Student: The target is a VapC9 PIN-like domain-containing protein from unclassified Candidatus Micrarchaeota, or possibly one domain of it.

Its sequence is: MCVMRFPMAAEPIEQKKEKRLVLLDTNMFFLPFKFRVDILSEIDRLVEEPYRLGVASQSAGELSHLLKKKGTGRGAHSAAVFLNQLVAEGRVTTIPSVGRVDDWLFRHAKQNQSIVCTNDILLKLRLKRAKLKVIALRQQDHLDYA

The starting design, a 68-residue minibinder, is: NPEDQENLNAARGLLMLLRRGPKENLVAHGKKEAKLLKKKYKGKKDKTSKKILKTIKKIEKVIKKLEQ

Modelled complex:
Amino acid sequence: MCVMRFPMAAEPIEQKKEKRLVLLDTNMFFLPFKFRVDILSEIDRLVEEPYRLGVASQSAGELSHLLKKKGTGRGAHSAAVFLNQLVAEGRVTTIPSVGRVDDWLFRHAKQNQSIVCTNDILLKLRLKRAKLKVIALRQQDHLDYA
Amino acid sequence: NPEDQENLNAARGLLMLLRRGPKENLVAHGKKEAKLLKKKYKGKKDKTSKKILKTIKKIEKVIKKLEQ
């Protein structure tokens, strides 16, 4: 195999930077309705660089199913509507996912150096051991880096 | 009593999010929630029920403003 060197063209007006991906565990969408935490405002405060929000497609699907399920709690129904609104207006991107969602979140975050928002204790520990940034609920009233 | 506190928390969260600006799905949901909770708490005089009804009035006001 030859090592071929291609010219690196610097095109300032066409340069595109990948924004930091911030992955939301689905349980984050319950926080406004359980603890009156404005998760969007909190993430905007904590992430001091350009970013975009993402969720696993499996998680979005699971939450959307709650809209059709009879007996779904009021907070869960509101969380599903909230996520659907954010996706519809382009504020949150659904990202194709397979397998166990916590494993997918970990692998995807590691591959992309993503920030993960989650309250899952085990997932937090995995992410921190891998030197990834984690945002979580603190004191039931705000978000902070874990 | 725990259910009433959960309904109050959910209503306050909804109000908070609606105040951030126009959200068509959330507005439709807010109308449905306001109607349902008004019916559930109409005429109840305990402190939590009064807080719920007050929050619902604020939700309705915000929705009217958003639909102008």
């Amino acid at each position: 195999m030859c090592v071929m060197r291609f010219p690196m063209a610097a095109e300032p007006i066409e340069q595109k930077k990948e924004k930091r991906l911030v992955l939301l565990d689905t349980n984050m969408f319950f926080l406004p309705f359980k603890f009156r935490v404005d998760i969007l405002s909190e993430i905007d405060r904590l992430v001091e660089e350009p970013y975009r929000l993402g969720v696993a497609s499996q998680s979005a699907g699971e939450l959307s199913h709650l809209l059709k399920k009879k007996g779904t709690g009021r907070g869960a129904h509101s969380a599903a509507v909230f996520l659907n609104q954010l996706v519809a207006e382009g504020r949150v991107t659904t990202i194709p996912s397979v397998g166990r969602v916590d494993d997918w979140l970990f692998r995807h975050a590691k591959q992309n150096q993503s920030i993960v928002c989650t309250n899952d204790i085990l997932l937090k520990l995995r992410l921190k051991r891998a030197k990834l940034k984690v945002i979580a609920l603190r004191q039931q009233d705000h978000l902070d880096y874990a | 009593n725990p259910e009433d506190q959960e309904n109050l928390n959910a209503a306050r969260g909804l109000l908070m999010l609606l105040r951030r600006g126009p959200k068509e799905n959330l507005v439709a949901h807010g109308k449905k929630e306001a109607k349902l909770l008004k019916k559930k708490y109409k005429g109840k005089k305990d402190k939590t029920s009064k807080k719920i009804l007050k929050t619902i009035k604020k939700i309705e006001k915000v929705i009217k403003k958003l639909e102008q």

What is the site like?

Tutor: It is mostly helical. One stretch of the target includes Pro32, Phe33, Arg36, Val37 and Asp38, and another runs from Gly73 to Arg91, mixing hydrophobic, polar and charged side chains. The binder faces them with two helices and the connecting loop. All structures and binding effects here, however plausible, are computed rather than measured.

Student: What does valine in place of the binder's Leu14 do? That leucine, in the first helix, only grazes the target's Phe33.

Tutor: Predicted binding is essentially unchanged, so the starting design remains the current lead. Valine rests more fully against Phe33, but trading one aliphatic side chain for another seems to offer no net benefit here.

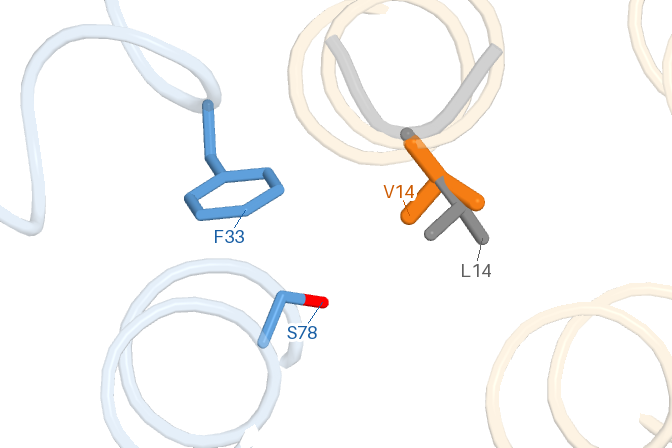
Valine in place of Leu14, with the old side chain in gray, the new one in orange, and the target's Phe33 and Ser78 in blue. Here and below, any dashes link polar atoms that lie close in one sampled model; a bond that most other predictions lack is treated as absent in the text.

Student: In the binder's second helix, Glu33 forms a salt bridge with the target's Arg74. What about proline in place of Glu33?

Tutor: The design ranks far lower and is set aside. It has no reliably modelled position on the target. Proline removes the negative charge and also lacks the backbone NH that a helix needs for hydrogen bonding, so the lost bridge, a distorted helix or both may be responsible.

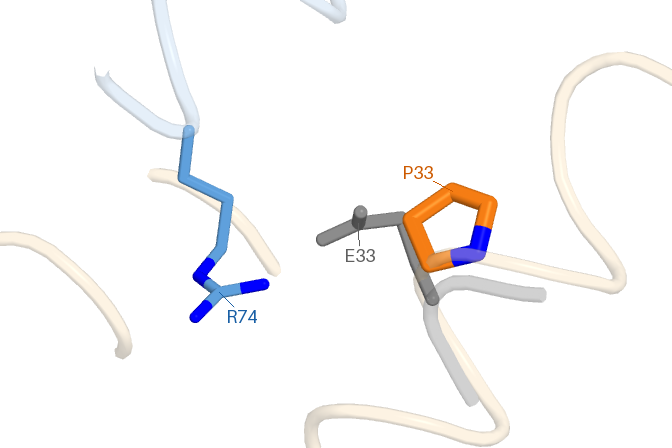
Proline in place of Glu33, overlaid on the earlier design's pose beside the target's Arg74.

Student: And isoleucine in place of His29? This second-helix histidine lies against the target's His77, Ser78 and Val81, and hydrogen-bonds to Ser78.

Tutor: That mutation is predicted to weaken binding greatly, and it is dropped. The binder's placement becomes too uncertain to read contacts from. Isoleucine's side chain cannot hydrogen-bond to the serine, and its branched shape probably fits poorly where a flat ring sits.

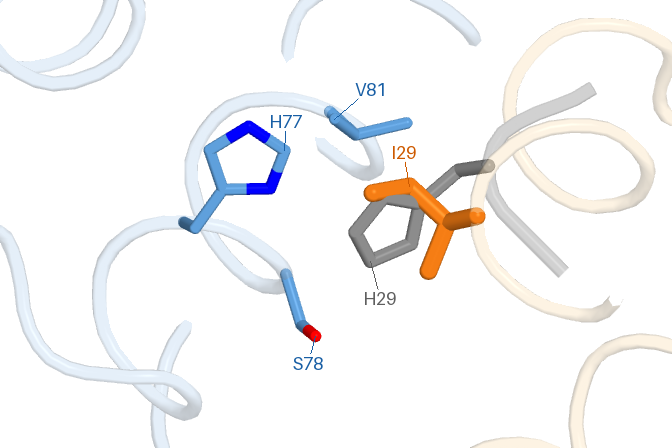
Isoleucine in place of His29, with the target's His77, Ser78 and Val81.

Student: Met16, in the binder's first helix, nestles against the target's Pro32, Arg36, Val37 and Asp38. How does histidine in place of Met16 fare?

Tutor: The modelled interface deteriorates sharply, so methionine stays. Histidine keeps only the contact with Asp38. Elsewhere, the binder's Leu26 meets the target's Phe82, while the binder's Leu37 leaves the target's Arg74. A rigid, polar ring probably cannot follow this surface as flexible methionine does.

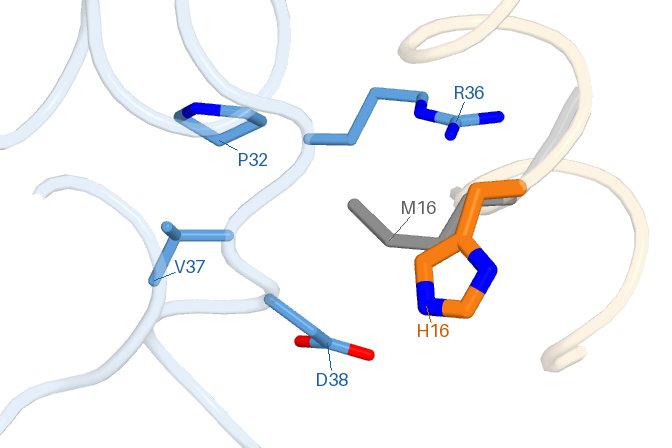
Histidine in place of Met16, with the target's Pro32, Arg36, Val37 and Asp38.

Student: Back at the histidine facing the target's His77, Ser78 and Val81, what happens with asparagine in place of His29?

Tutor: Predicted binding is reduced, and the current lead stands. Asparagine hydrogen-bonds to His77 and Ser78 and touches Val81, but no longer packs against the first two. The loss is milder than with isoleucine, suggesting that polar bonding helps here and that the ring's packing adds something more.

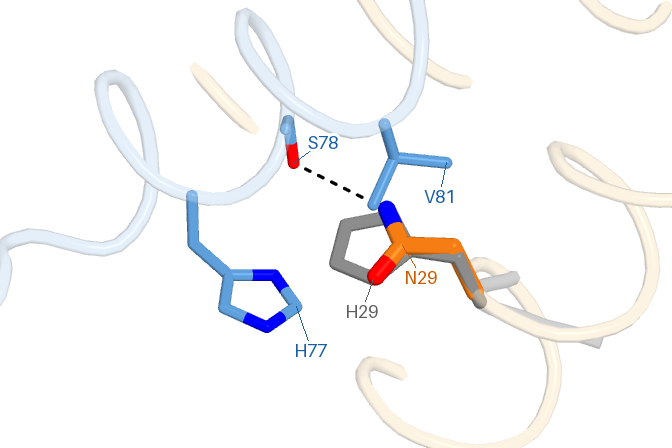
Asparagine in place of His29, beside the target's His77, Ser78 and Val81.

Student: What about valine in place of Ala10, in the first helix? The alanine's backbone hydrogen-bonds to the backbone of the target's Phe33.

Tutor: The modelled interface improves, and this design becomes the current lead. Valine sits against the target's Phe33 and Arg74. Its extra methyl groups likely fill space between the aromatic ring and the arginine's side chain that alanine leaves open.

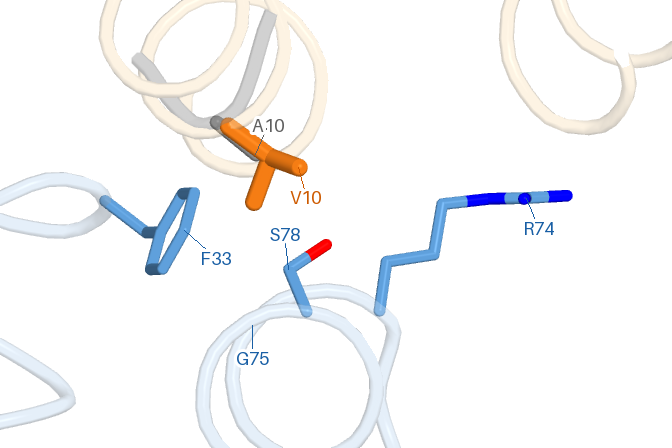
Valine in place of Ala10, with the target's Phe33, Arg74, Gly75 and Ser78.

Student: How does tyrosine in place of Met16 compare, given the methionine's contacts with the target's Pro32, Arg36, Val37 and Asp38?

Tutor: It is predicted to diminish binding substantially and is not kept. Tyrosine touches Arg36 and Asp38 but loses Pro32 and Val37, and the binder's Lys23 ends up near the target's similarly charged Arg91. Both ring replacements give up the same nonpolar partners, which suggests this spot suits a slender, flexible hydrophobic chain.

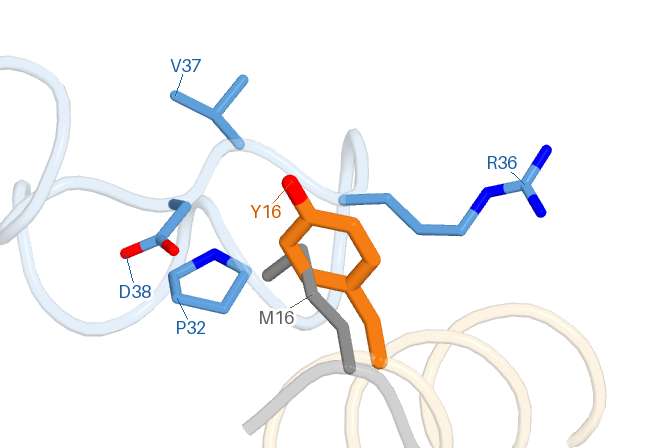
Tyrosine in place of Met16, beside the target's Pro32, Arg36, Val37 and Asp38.

Student: The binder's Asn7, early in the first helix, hydrogen-bonds to the target's Arg74. What does aspartate in place of Asn7 do?

Tutor: The design ranks about level with the current lead, which keeps its asparagine. Aspartate lies against Arg74 and forms a salt bridge, but the binder's Lys40 also comes near that arginine. This repulsion may offset the gain, or an exposed salt bridge may be worth little more than the hydrogen bond.

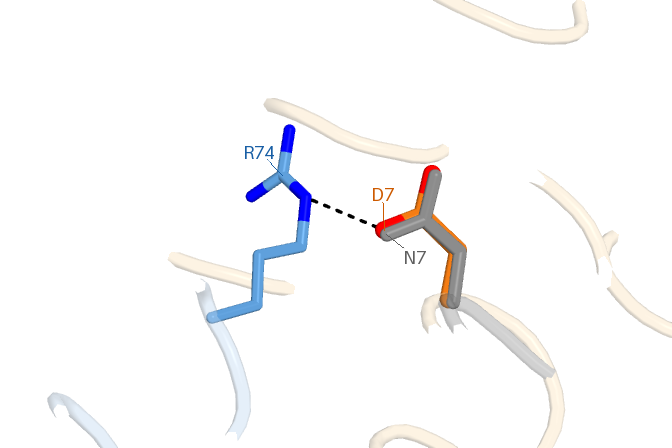
Aspartate in place of Asn7, with the target's Arg74.

Student: In the binder's loop, Lys23 only brushes the target's Gln85 and Glu89. What about tyrosine in place of Lys23?

Tutor: This mutation is predicted to strengthen binding, and it joins Val10 in the current lead. Tyrosine settles against the target's Phe82 and Gln85. The benefit could come from closer packing or from removing a positive charge in the neighbourhood of the target's Arg91.

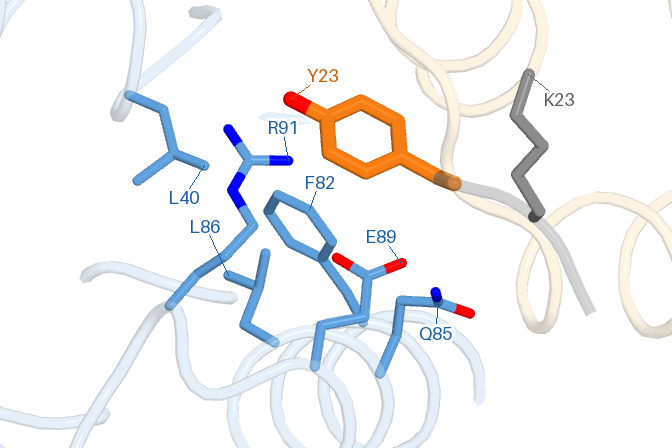
Tyrosine in place of Lys23, with target residues including Phe82, Gln85, Glu89 and Arg91.

Student: And lysine in place of Arg12? That first-helix arginine leans on the target's Arg36, although both are positive.

Tutor: There is no appreciable change in predicted binding, so arginine is retained. Lysine also touches Arg36 and carries the same charge, presumably preserving both the packing and the repulsion.

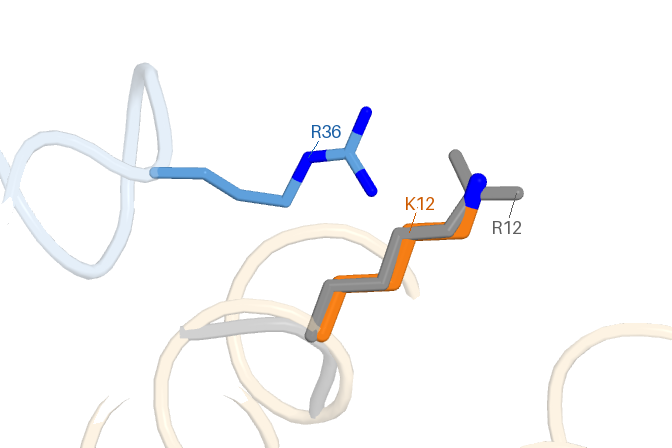
Lysine in place of Arg12, next to the target's Arg36.

Student: The binder's Pro22, in the loop, makes only glancing contact with the target's Glu89. What follows from alanine in place of Pro22?

Tutor: The two designs rank about equally, and proline stays. The alanine's backbone hydrogen-bonds to the target's Arg91. Any benefit may be balanced by a looser loop, though the contacts alone do not settle that.

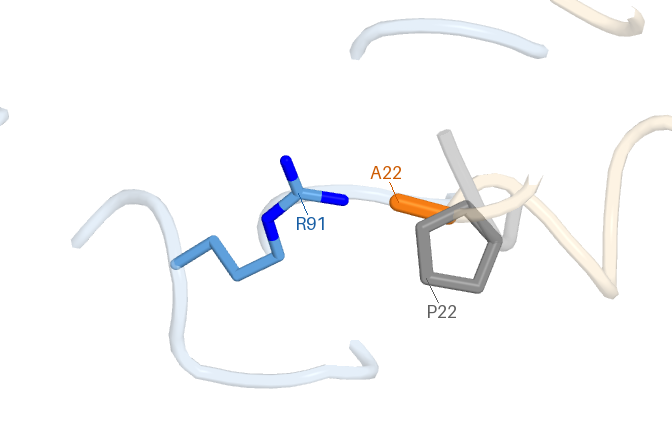
Alanine in place of Pro22, with the target's Arg91.

Student: The loop's tyrosine now rests on the target's Phe82 and Gln85. What happens with asparagine in place of Tyr23?

Tutor: Predicted binding holds roughly steady, and the current lead keeps tyrosine. Asparagine touches Gln85 but not Phe82, while the binder's Arg20 gains contact with the target's Leu40. An aromatic ring therefore seems dispensable. What tyrosine and asparagine share, a neutral side chain against Gln85, may better explain the advantage over lysine.

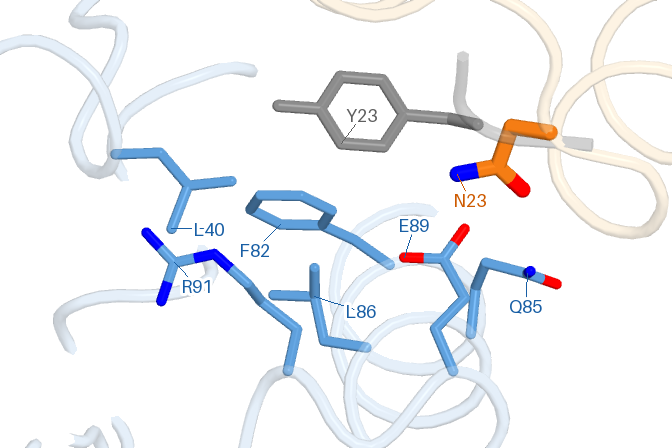
Asparagine in place of Tyr23, with target residues including Leu40, Phe82 and Gln85.

Student: Near the start of the binder's second helix, Asn25 touches the target's Gln85 and hydrogen-bonds to it through both backbone and side chain. What about phenylalanine in place of Asn25?

Tutor: Predicted binding is improved, and the current lead now carries Phe25 along with Val10 and Tyr23. The ring lies against the target's Phe82, Gln85, Leu86 and Glu89. Covering this partly hydrophobic patch probably outweighs the lost hydrogen bonds.

Other contacts shift too, and may contribute. The binder's Leu17 reaches the target's Asp38, its Tyr23 hydrogen-bonds to that aspartate, and its Pro22 backbone bonds to the target's Arg91. Meanwhile, the binder's Asn7 and Leu37 lose their respective hydrogen bond and packing with the target's Arg74, and the binder's His29 eases off the target's His77.

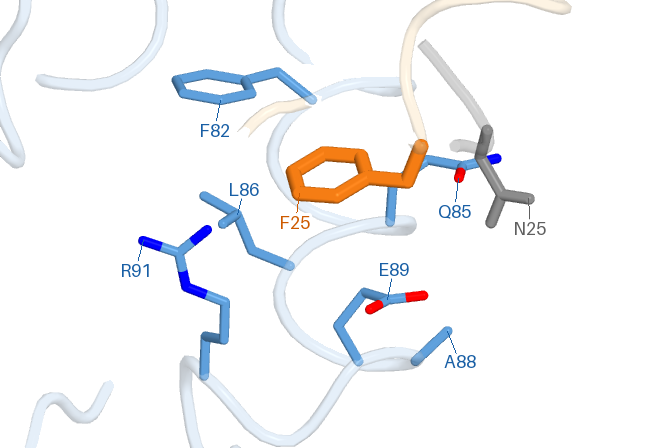
Phenylalanine in place of Asn25, with target residues including Phe82, Gln85, Leu86 and Glu89.

Student: Farther along that helix, the binder's Leu36 touches the target's Arg74. How does phenylalanine in place of Leu36 fare?

Tutor: The modelled interface is about as good as before, so leucine remains. Phenylalanine rests on the same arginine and finds no new partner, which may be why its extra bulk adds nothing.

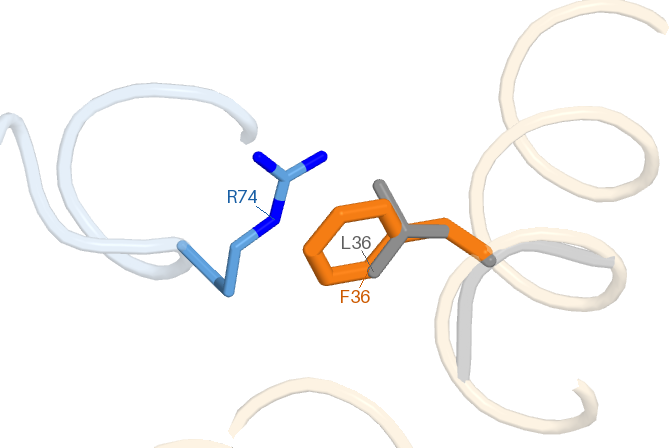
Phenylalanine in place of Leu36, beside the target's Arg74.

Student: What does phenylalanine in place of Gly13 do? This first-helix glycine sits just within reach of the target's Pro32, Phe33 and Arg36.

Tutor: Predicted binding is severely reduced, and the mutation is discarded. No dependable arrangement of the complex emerges. Glycine probably lets the helix approach the target closely, leaving no room for a large ring. Sparse contacts need not mean there is a cavity to fill.

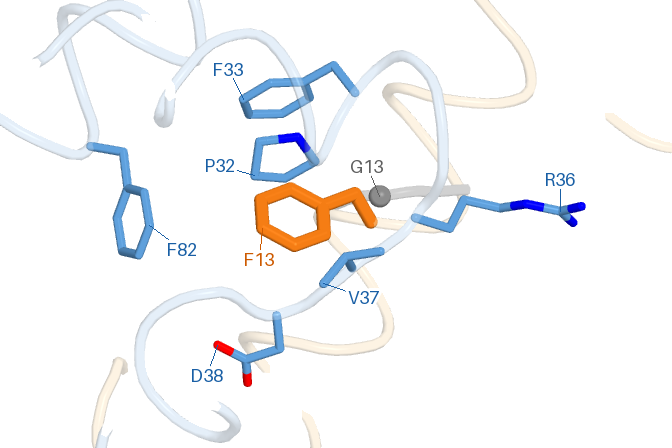
Phenylalanine in place of Gly13, with target residues including Pro32, Phe33 and Arg36.

Student: And serine in place of Pro22, now that this loop proline's backbone hydrogen-bonds to the target's Arg91?

Tutor: The design ranks about the same, leaving the current lead as it is. Serine makes the same backbone bond, as alanine does, so the side chain seems to matter little among these three.

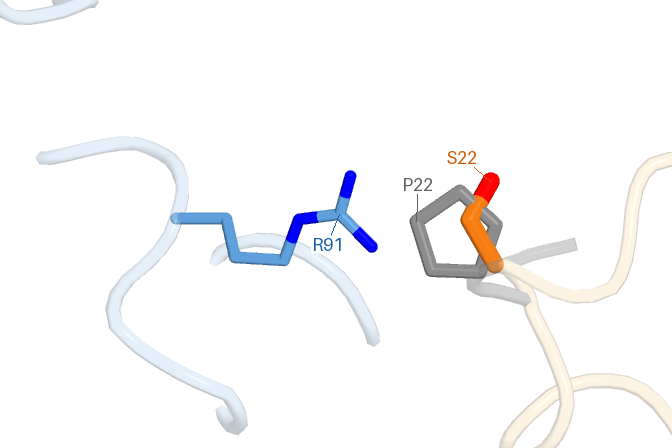
Serine in place of Pro22, with the target's Arg91.

Student: Which design comes out best overall?

Tutor: The one with valine in place of Ala10, tyrosine in place of Lys23 and phenylalanine in place of Asn25. It ranks far higher than the starting design, and its interface is predicted with confidence.

Its sequence is: NPEDQENLNVARGLLMLLRRGPYEFLVAHGKKEAKLLKKKYKGKKDKTSKKILKTIKKIEKVIKKLEQ

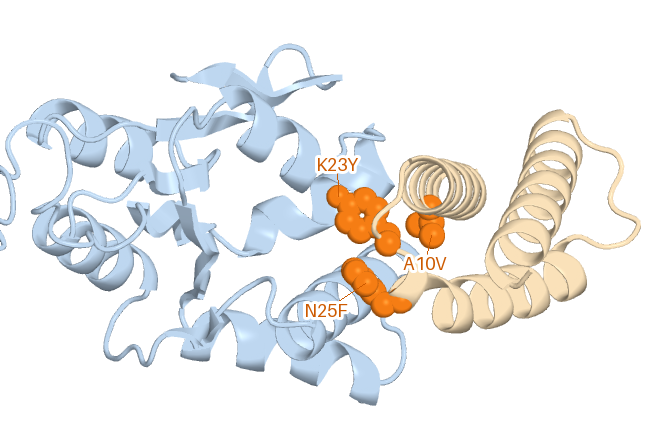
The whole final complex, with the target in pale blue, the binder in pale orange, and the changed side chains Val10, Tyr23 and Phe25 as orange spheres.

Student: So what does this target want from a binder?

Tutor: The predictions favor hydrophobic packing with well-placed polar partners. On the binder's first helix, that means valine at position 10 by the target's Arg74, and flexible methionine at 16 across the target's Pro32 and Arg36 to Asp38. On the second, they favor phenylalanine at 25 over the target's Phe82 and Leu86, and histidine at 29, which both packs and hydrogen-bonds at the target's Ser78. In the loop, neutral tyrosine or asparagine at 23 appears preferable to lysine.

The best model also has the binder's Leu17 against the target's Phe33 and Phe82, and salt bridges from the binder's Arg20 and Glu33 to the target's Asp38 and Arg74 respectively, though no design isolates their worth. Binder positions 7, 12, 14, 22 and 36 tolerate the replacements tried without gaining from them. The predictions argue against bulk at 13, histidine or tyrosine at 16, isoleucine or asparagine at 29, and proline within the helix at 33.